Student: The target is an acyl carrier protein from Actinomycetes: MTSPHTVEHTVLTVLSQILATTADDLRANPVLANYEWDSYSSLEALAQLESDLGIRFDLRAFNAASTVDDVIALAA

The starting nanobody, numbered sequentially, is: EVQLVESGGGLVQAGGSLGLSCSASGLISPTVIYGWYRQAPGKQREFVARILGSGRIEYADTVKGRFTISRDNAKNTVYLQMNSLKPEDTAVYYCSSLTRDFEEYWGQGTLVTVSS

Co-folded model of the target and the binder:
Amino acid sequence: MTSPHTVEHTVLTVLSQILATTADDLRANPVLANYEWDSYSSLEALAQLESDLGIRFDLRAFNAASTVDDVIALAA
Amino acid sequence: EVQLVESGGGLVQAGGSLGLSCSASGLISPTVIYGWYRQAPGKQREFVARILGSGRIEYADTVKGRFTISRDNAKNTVYLQMNSLKPEDTAVYYCSSLTRDFEEYWGQGTLVTVSS
Repeated sequence: MTSPHTVEHTVLTVLSQILATTADDLRANPVLANYEWDSYSSLEALAQLESDLGIRFDLRAFNAASTVDDVIALAA
Repeated sequence: EVQLVESGGGLVQAGGSLGLSCSASGLISPTVIYGWYRQAPGKQREFVARILGSGRIEYADTVKGRFTISRDNAKNTVYLQMNSLKPEDTAVYYCSSLTRDFEEYWGQGTLVTVSS
């Protein structure tokens, strides 16, 4: 079972890699639109998170995510 | 109208090889993620492989080392090379396209039967 700690850590790790930033920066500035968050980067993140967490996202809900917290909530 | 058409399915003996292809037509926006899935009789559809626009490739553990996914963006085509086939690989194989617009398209499926 994936714990809330593990989900948050995984999301921050994946997003920091894809957006070329740090987990600390994402915590401080969680609005995804402030980064290079486009359809390519968001779909890359979706695929990597699905693989790492063993889940499948609702595509419409994922596309609607605007913050790091939104992504964490979808992954829980 | 978007259409994904799989081809290359058929009957093959265990230990054999088979190559699948899937051509996408009518796409309004580019495919970011191509995928292959399969469904054996009486079972749920399962993930087999996918290839991202970045070139990142993911395989299900059950096919790792035996199957190879590749894509040709100029032809809007994704391929699945299947080697060392086993009877448990018998299934209808579906390709999928997830486009930049977050639209997901599926093919009609091609049957692969692996006999012992």

Tutor: All structures and changes in binding here are computed predictions, unconfirmed by measurement.

Student: What happens on swapping the nanobody's CDR3 phenylalanine 102 to threonine?

Tutor: Predicted affinity decreases sharply. Phe102 rests against the target's Ser39, Leu43 and Asn63, and the candidate has no reliable placement. Small, polar threonine probably cannot cover that surface.

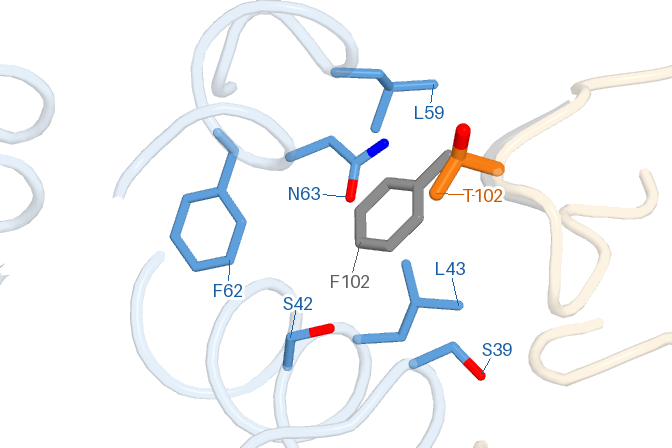
Phenylalanine 102 (old, gray) to threonine (new, orange), overlaid on the earlier pose, with target Ser39, Leu43 and Asn63 in blue. In every panel, a dashed line is a polar contact in that particular model; the description keeps to bonds found in a majority of the models.

Student: And arginine 50 to aspartate, in CDR2?

Tutor: The modelled interface deteriorates severely. Arg50 forms a salt bridge with target Glu50, and both touches Ala47 and hydrogen-bonds to its backbone. The new pose is uncertain, but aspartate would plausibly repel that glutamate.

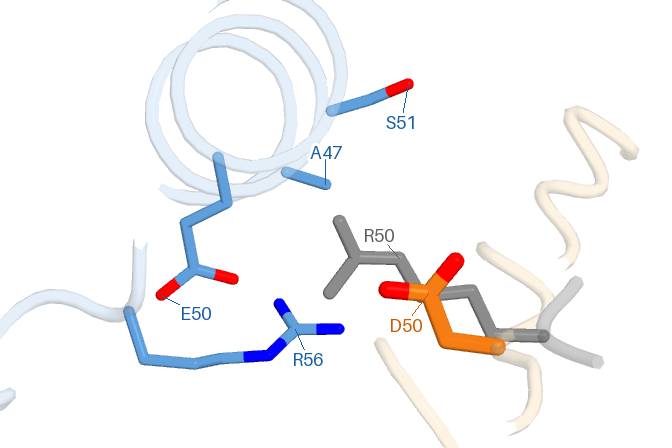
Arginine 50 to aspartate, with target Ala47 and Glu50.

Student: What about leucine 52 to histidine with glutamate 58 to phenylalanine?

Tutor: Predicted affinity decreases greatly. In CDR2, Leu52 lies against target Glu44 and Ala47, while Glu58 only grazes Ala47, Gln48 and Ser51. With both swapped and no dependable pose, neither can be singled out.

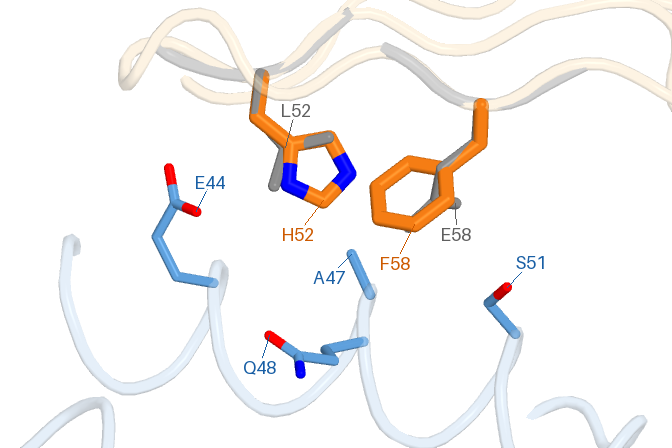
Leucine 52 to histidine and glutamate 58 to phenylalanine, overlaid on the earlier pose, with target Glu44, Ala47 and Gln48.

Student: Glycine 53 to tyrosine?

Tutor: There is a large decrease in predicted affinity. Gly53 just brushes target Glu44. The candidate's placement is unresolved, but a ring may crowd the helix or distort CDR2.

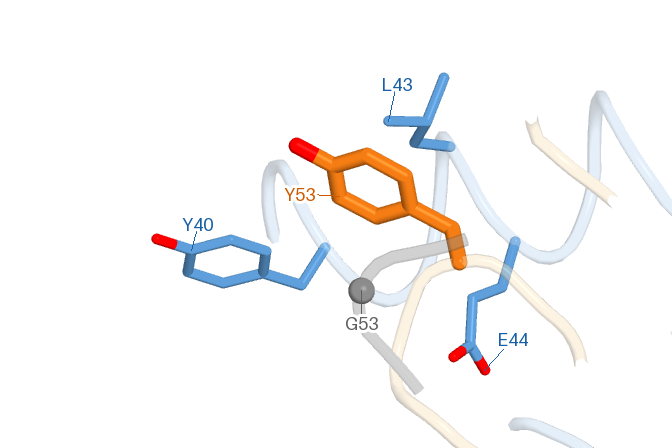
Glycine 53 to tyrosine, with target Tyr40 and Glu44.

Student: How does threonine 31 to isoleucine fare with leucine 52 to tyrosine?

Tutor: The modelled interface deteriorates badly, leaving no trustworthy pose. Thr31, in CDR1, has no stable target contact, so I suspect tyrosine fits poorly against Glu44 and Ala47, though the pairing prevents certainty.

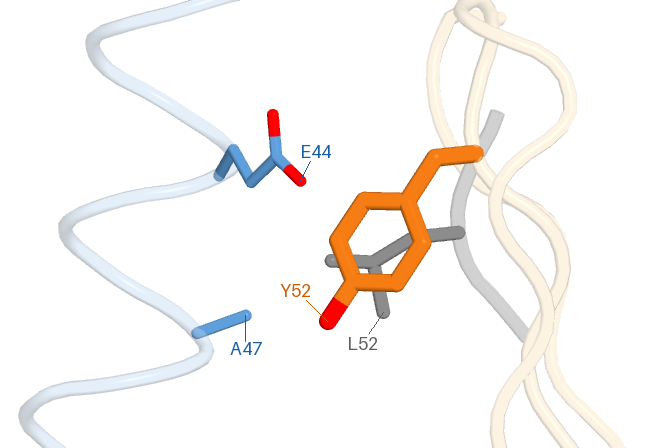
Leucine 52 to tyrosine, with target Glu44 and Ala47.

Student: Suppose we swap glycine 53 to leucine and phenylalanine 102 to valine.

Tutor: Predicted affinity decreases, and the docking is uncertain. Valine is hydrophobic but may be too short to replace the ring against target Leu43; added bulk near Glu44 could also matter.

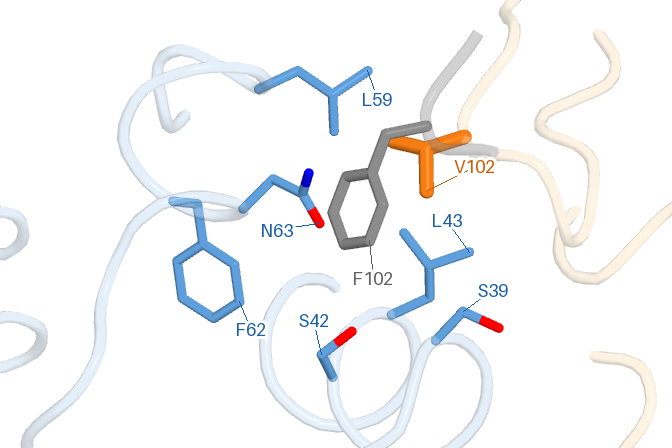
Phenylalanine 102 to valine, with target Ser39, Leu43 and Asn63.

Student: Arginine 50 to tryptophan, plus arginine 100 to phenylalanine?

Tutor: The modelled interface deteriorates markedly. Arg100, in CDR3, hydrogen-bonds to target Ser39 and leans on Tyr40. No clear pose emerges, but tryptophan cannot form a salt bridge with target Glu50, which is one possible cause.

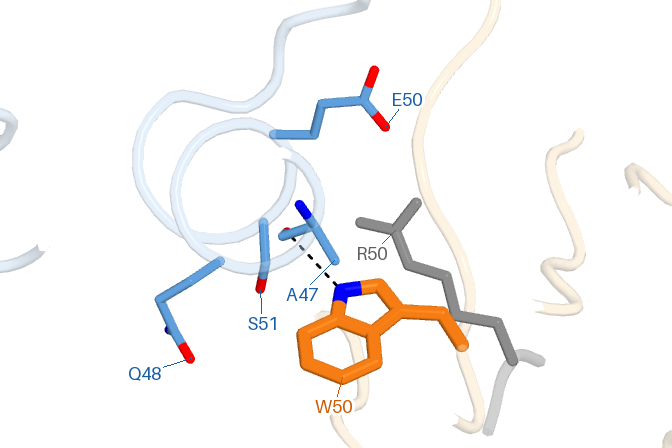
Arginine 50 to tryptophan, with target Ala47 and Glu50.

Student: What does leucine 52 to asparagine do alone?

Tutor: Predicted affinity decreases. The candidate cannot be placed reliably, but asparagine is similar in size and polar, suggesting that leucine's nonpolar contact with target Ala47 matters.

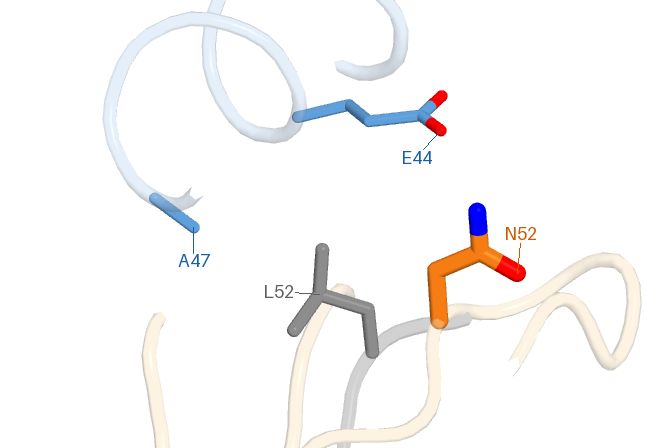
Leucine 52 to asparagine, with target Glu44 and Ala47.

Student: And leucine 52 to phenylalanine with isoleucine 57 to threonine?

Tutor: A steep decrease in predicted affinity follows, again without a settled pose. Ile57 has no consistent target contact, though it could support CDR2. If position 52 is responsible, it needs leucine's shape as well as its hydrophobicity.

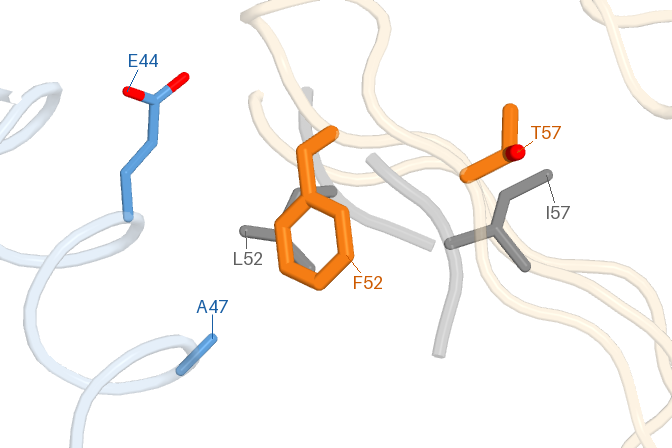
Leucine 52 to phenylalanine, with target Glu44 and Ala47.

Student: What about arginine 100 to leucine?

Tutor: The modelled interface improves, and this candidate becomes the baseline. Leu100 keeps the contact with target Tyr40, settles against Ser39 and hydrogen-bonds to it through the backbone. The nanobody's Arg56 also gains packing against Gln48. Apparently this site does not need a long, charged side chain.

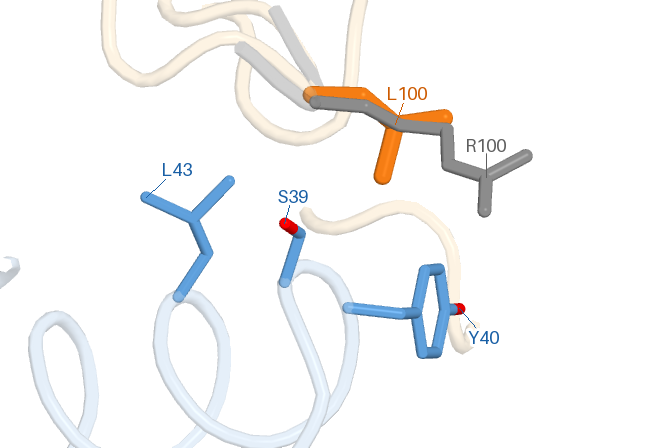
Arginine 100 to leucine, with target Ser39 and Tyr40.

Student: On that baseline, leucine 52 to histidine alone?

Tutor: Predicted affinity decreases. His52 still touches target Glu44 but loses Ala47. The nanobody's Ser54 loses its hydrogen bonds to Glu44, and its Arg56 stops packing against Gln48. A new Arg56 salt bridge to Glu44 and a Glu58 hydrogen bond to Gln48 seemingly fail to compensate. Leucine may seat the whole loop.

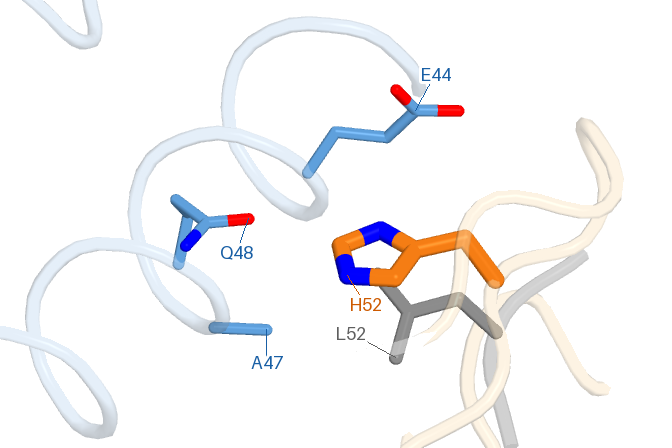
Leucine 52 to histidine, with target Glu44, Ala47 and Gln48.

Student: Isoleucine 33 to arginine, together with leucine 98 to threonine?

Tutor: The modelled interface deteriorates drastically. Ile33 in CDR1 and Leu98 in CDR3 both press on target Leu43, and Leu98 reaches Leu59 too. The new arrangement is unclear, but charged and polar replacements probably suit this hydrophobic patch poorly.

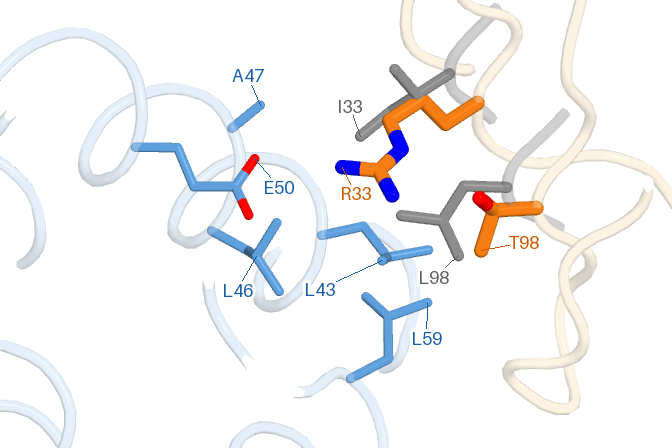
Isoleucine 33 to arginine and leucine 98 to threonine, with target Leu43 and Leu59.

Student: How about serine 54 to isoleucine and glutamate 103 to aspartate?

Tutor: Predicted affinity decreases. Ser54 hydrogen-bonds to target Glu44 and makes backbone hydrogen bonds with Tyr40 and Glu44; Ile54 merely rests against Glu44. In CDR3, Asp103 preserves the salt bridge to target Arg60, although Phe102 loses touch with Ser39. The lost hydrogen bonds are the likelier cause.

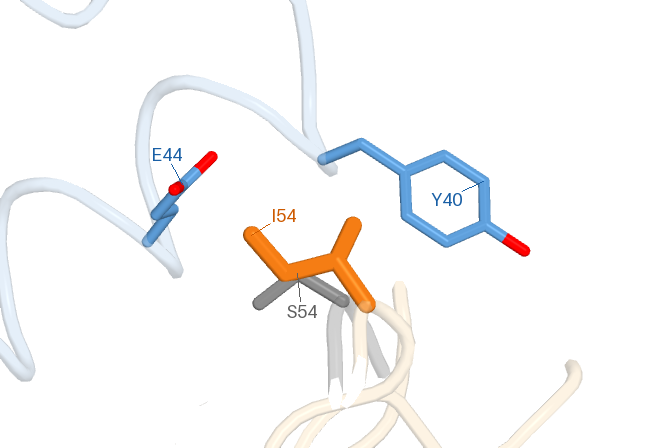
Serine 54 to isoleucine, with target Tyr40 and Glu44.

Student: Isoleucine 33 to threonine with arginine 50 to glutamine?

Tutor: The modelled interface deteriorates substantially, and no convincing pose remains. Threonine offers target Leu43 less hydrophobic surface, and neutral glutamine cannot form the salt bridge to Glu50. Either could contribute.

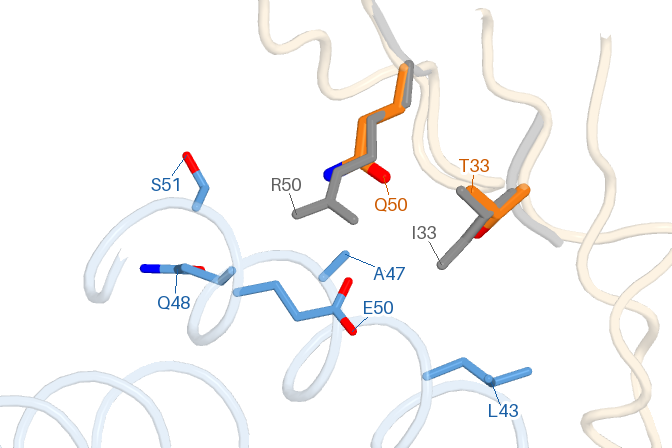
Isoleucine 33 to threonine and arginine 50 to glutamine, overlaid on the earlier pose, with target Leu43 and Glu50.

Student: And threonine 31 to isoleucine with glutamate 58 to leucine?

Tutor: Predicted affinity increases greatly, so both swaps enter the baseline. Ile31 still has no stable target contact, while Leu58 lies against Gln48, where Glu58 met Ser51. Removing a negative charge near an acidic helix may help, but neither swap is tested alone. The contacts do not explain so large a gain: Arg50 loses its hydrogen bond to the Ala47 backbone, Leu100 its backbone bond to Ser39, and the nanobody's Arg56 its packing against Gln48.

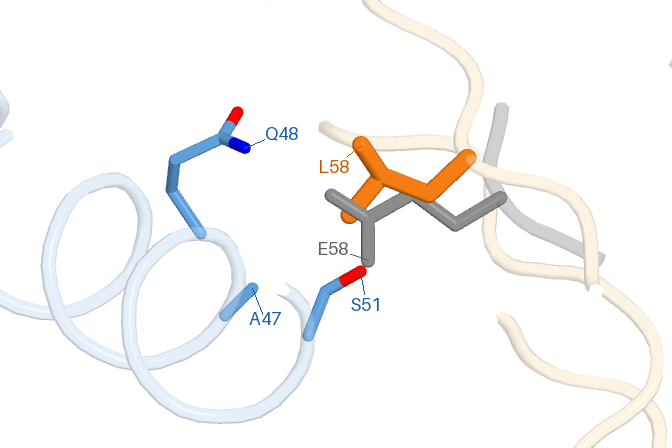
Glutamate 58 to leucine, with target Ala47, Gln48 and Ser51.

Student: What of arginine 56 to lysine with leucine 100 to serine?

Tutor: The modelled interface improves, and both are carried forward. Lys56 in CDR2 retains the hydrogen bond to target Gln48. Ser100 keeps Tyr40 but gives up Ser39. Backbone hydrogen bonds also disappear, from Gly53 to Tyr40 and Glu44 and from Ser54 to Tyr40. These changes do not account for the gain, and neither swap can take sole credit.

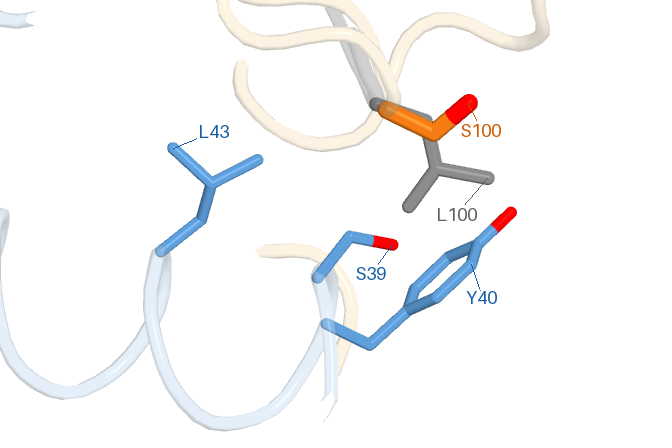
Leucine 100 to serine, with target Ser39 and Tyr40.

Student: Which design is best overall?

Tutor: That last candidate, with Ile31, Lys56, Leu58 and Ser100. Its interface is confidently modelled, and its predicted affinity is far above the starting design's: EVQLVESGGGLVQAGGSLGLSCSASGLISPIVIYGWYRQAPGKQREFVARILGSGKILYADTVKGRFTISRDNAKNTVYLQMNSLKPEDTAVYYCSSLTSDFEEYWGQGTLVTVSS

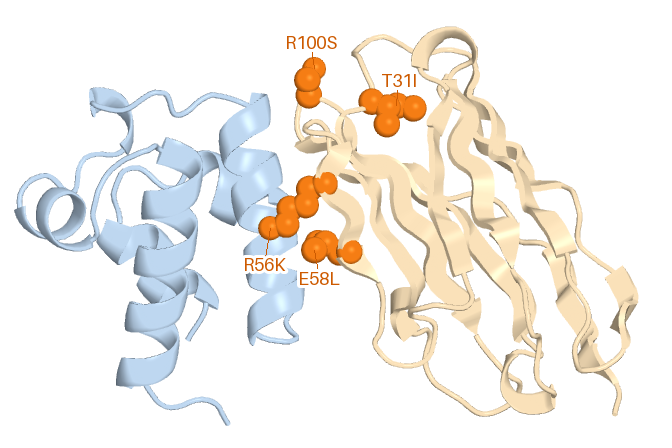
The final complex, with the target pale blue, the nanobody pale orange and side chains differing from the start as orange spheres.

Student: So what does this target want from a binder?

Tutor: The predictions favor hydrophobic cover for target Leu43 and Leu59, supplied by the nanobody's Val32, Ile33, Leu98 and especially the ring of Phe102. They favor leucine at 52 against Ala47, with polar partners around it: Arg50 for target Glu50, Ser54 for Glu44, and lysine or arginine at 56 for Gln48. The best design also pairs framework Tyr37 and CDR3 Glu104 with the target's own Arg56, though no swap tests those.

Position 100 accepts leucine or serine beside Tyr40, and Leu58 is favored in combination with Ile31. The predictions argue against rings or polar residues at 52, bulk at 53, a small side chain at 102 and losing the positive charge at 50. From paired swaps only, they also discourage polar residues at 33 and 98 and a hydrophobic one at 54.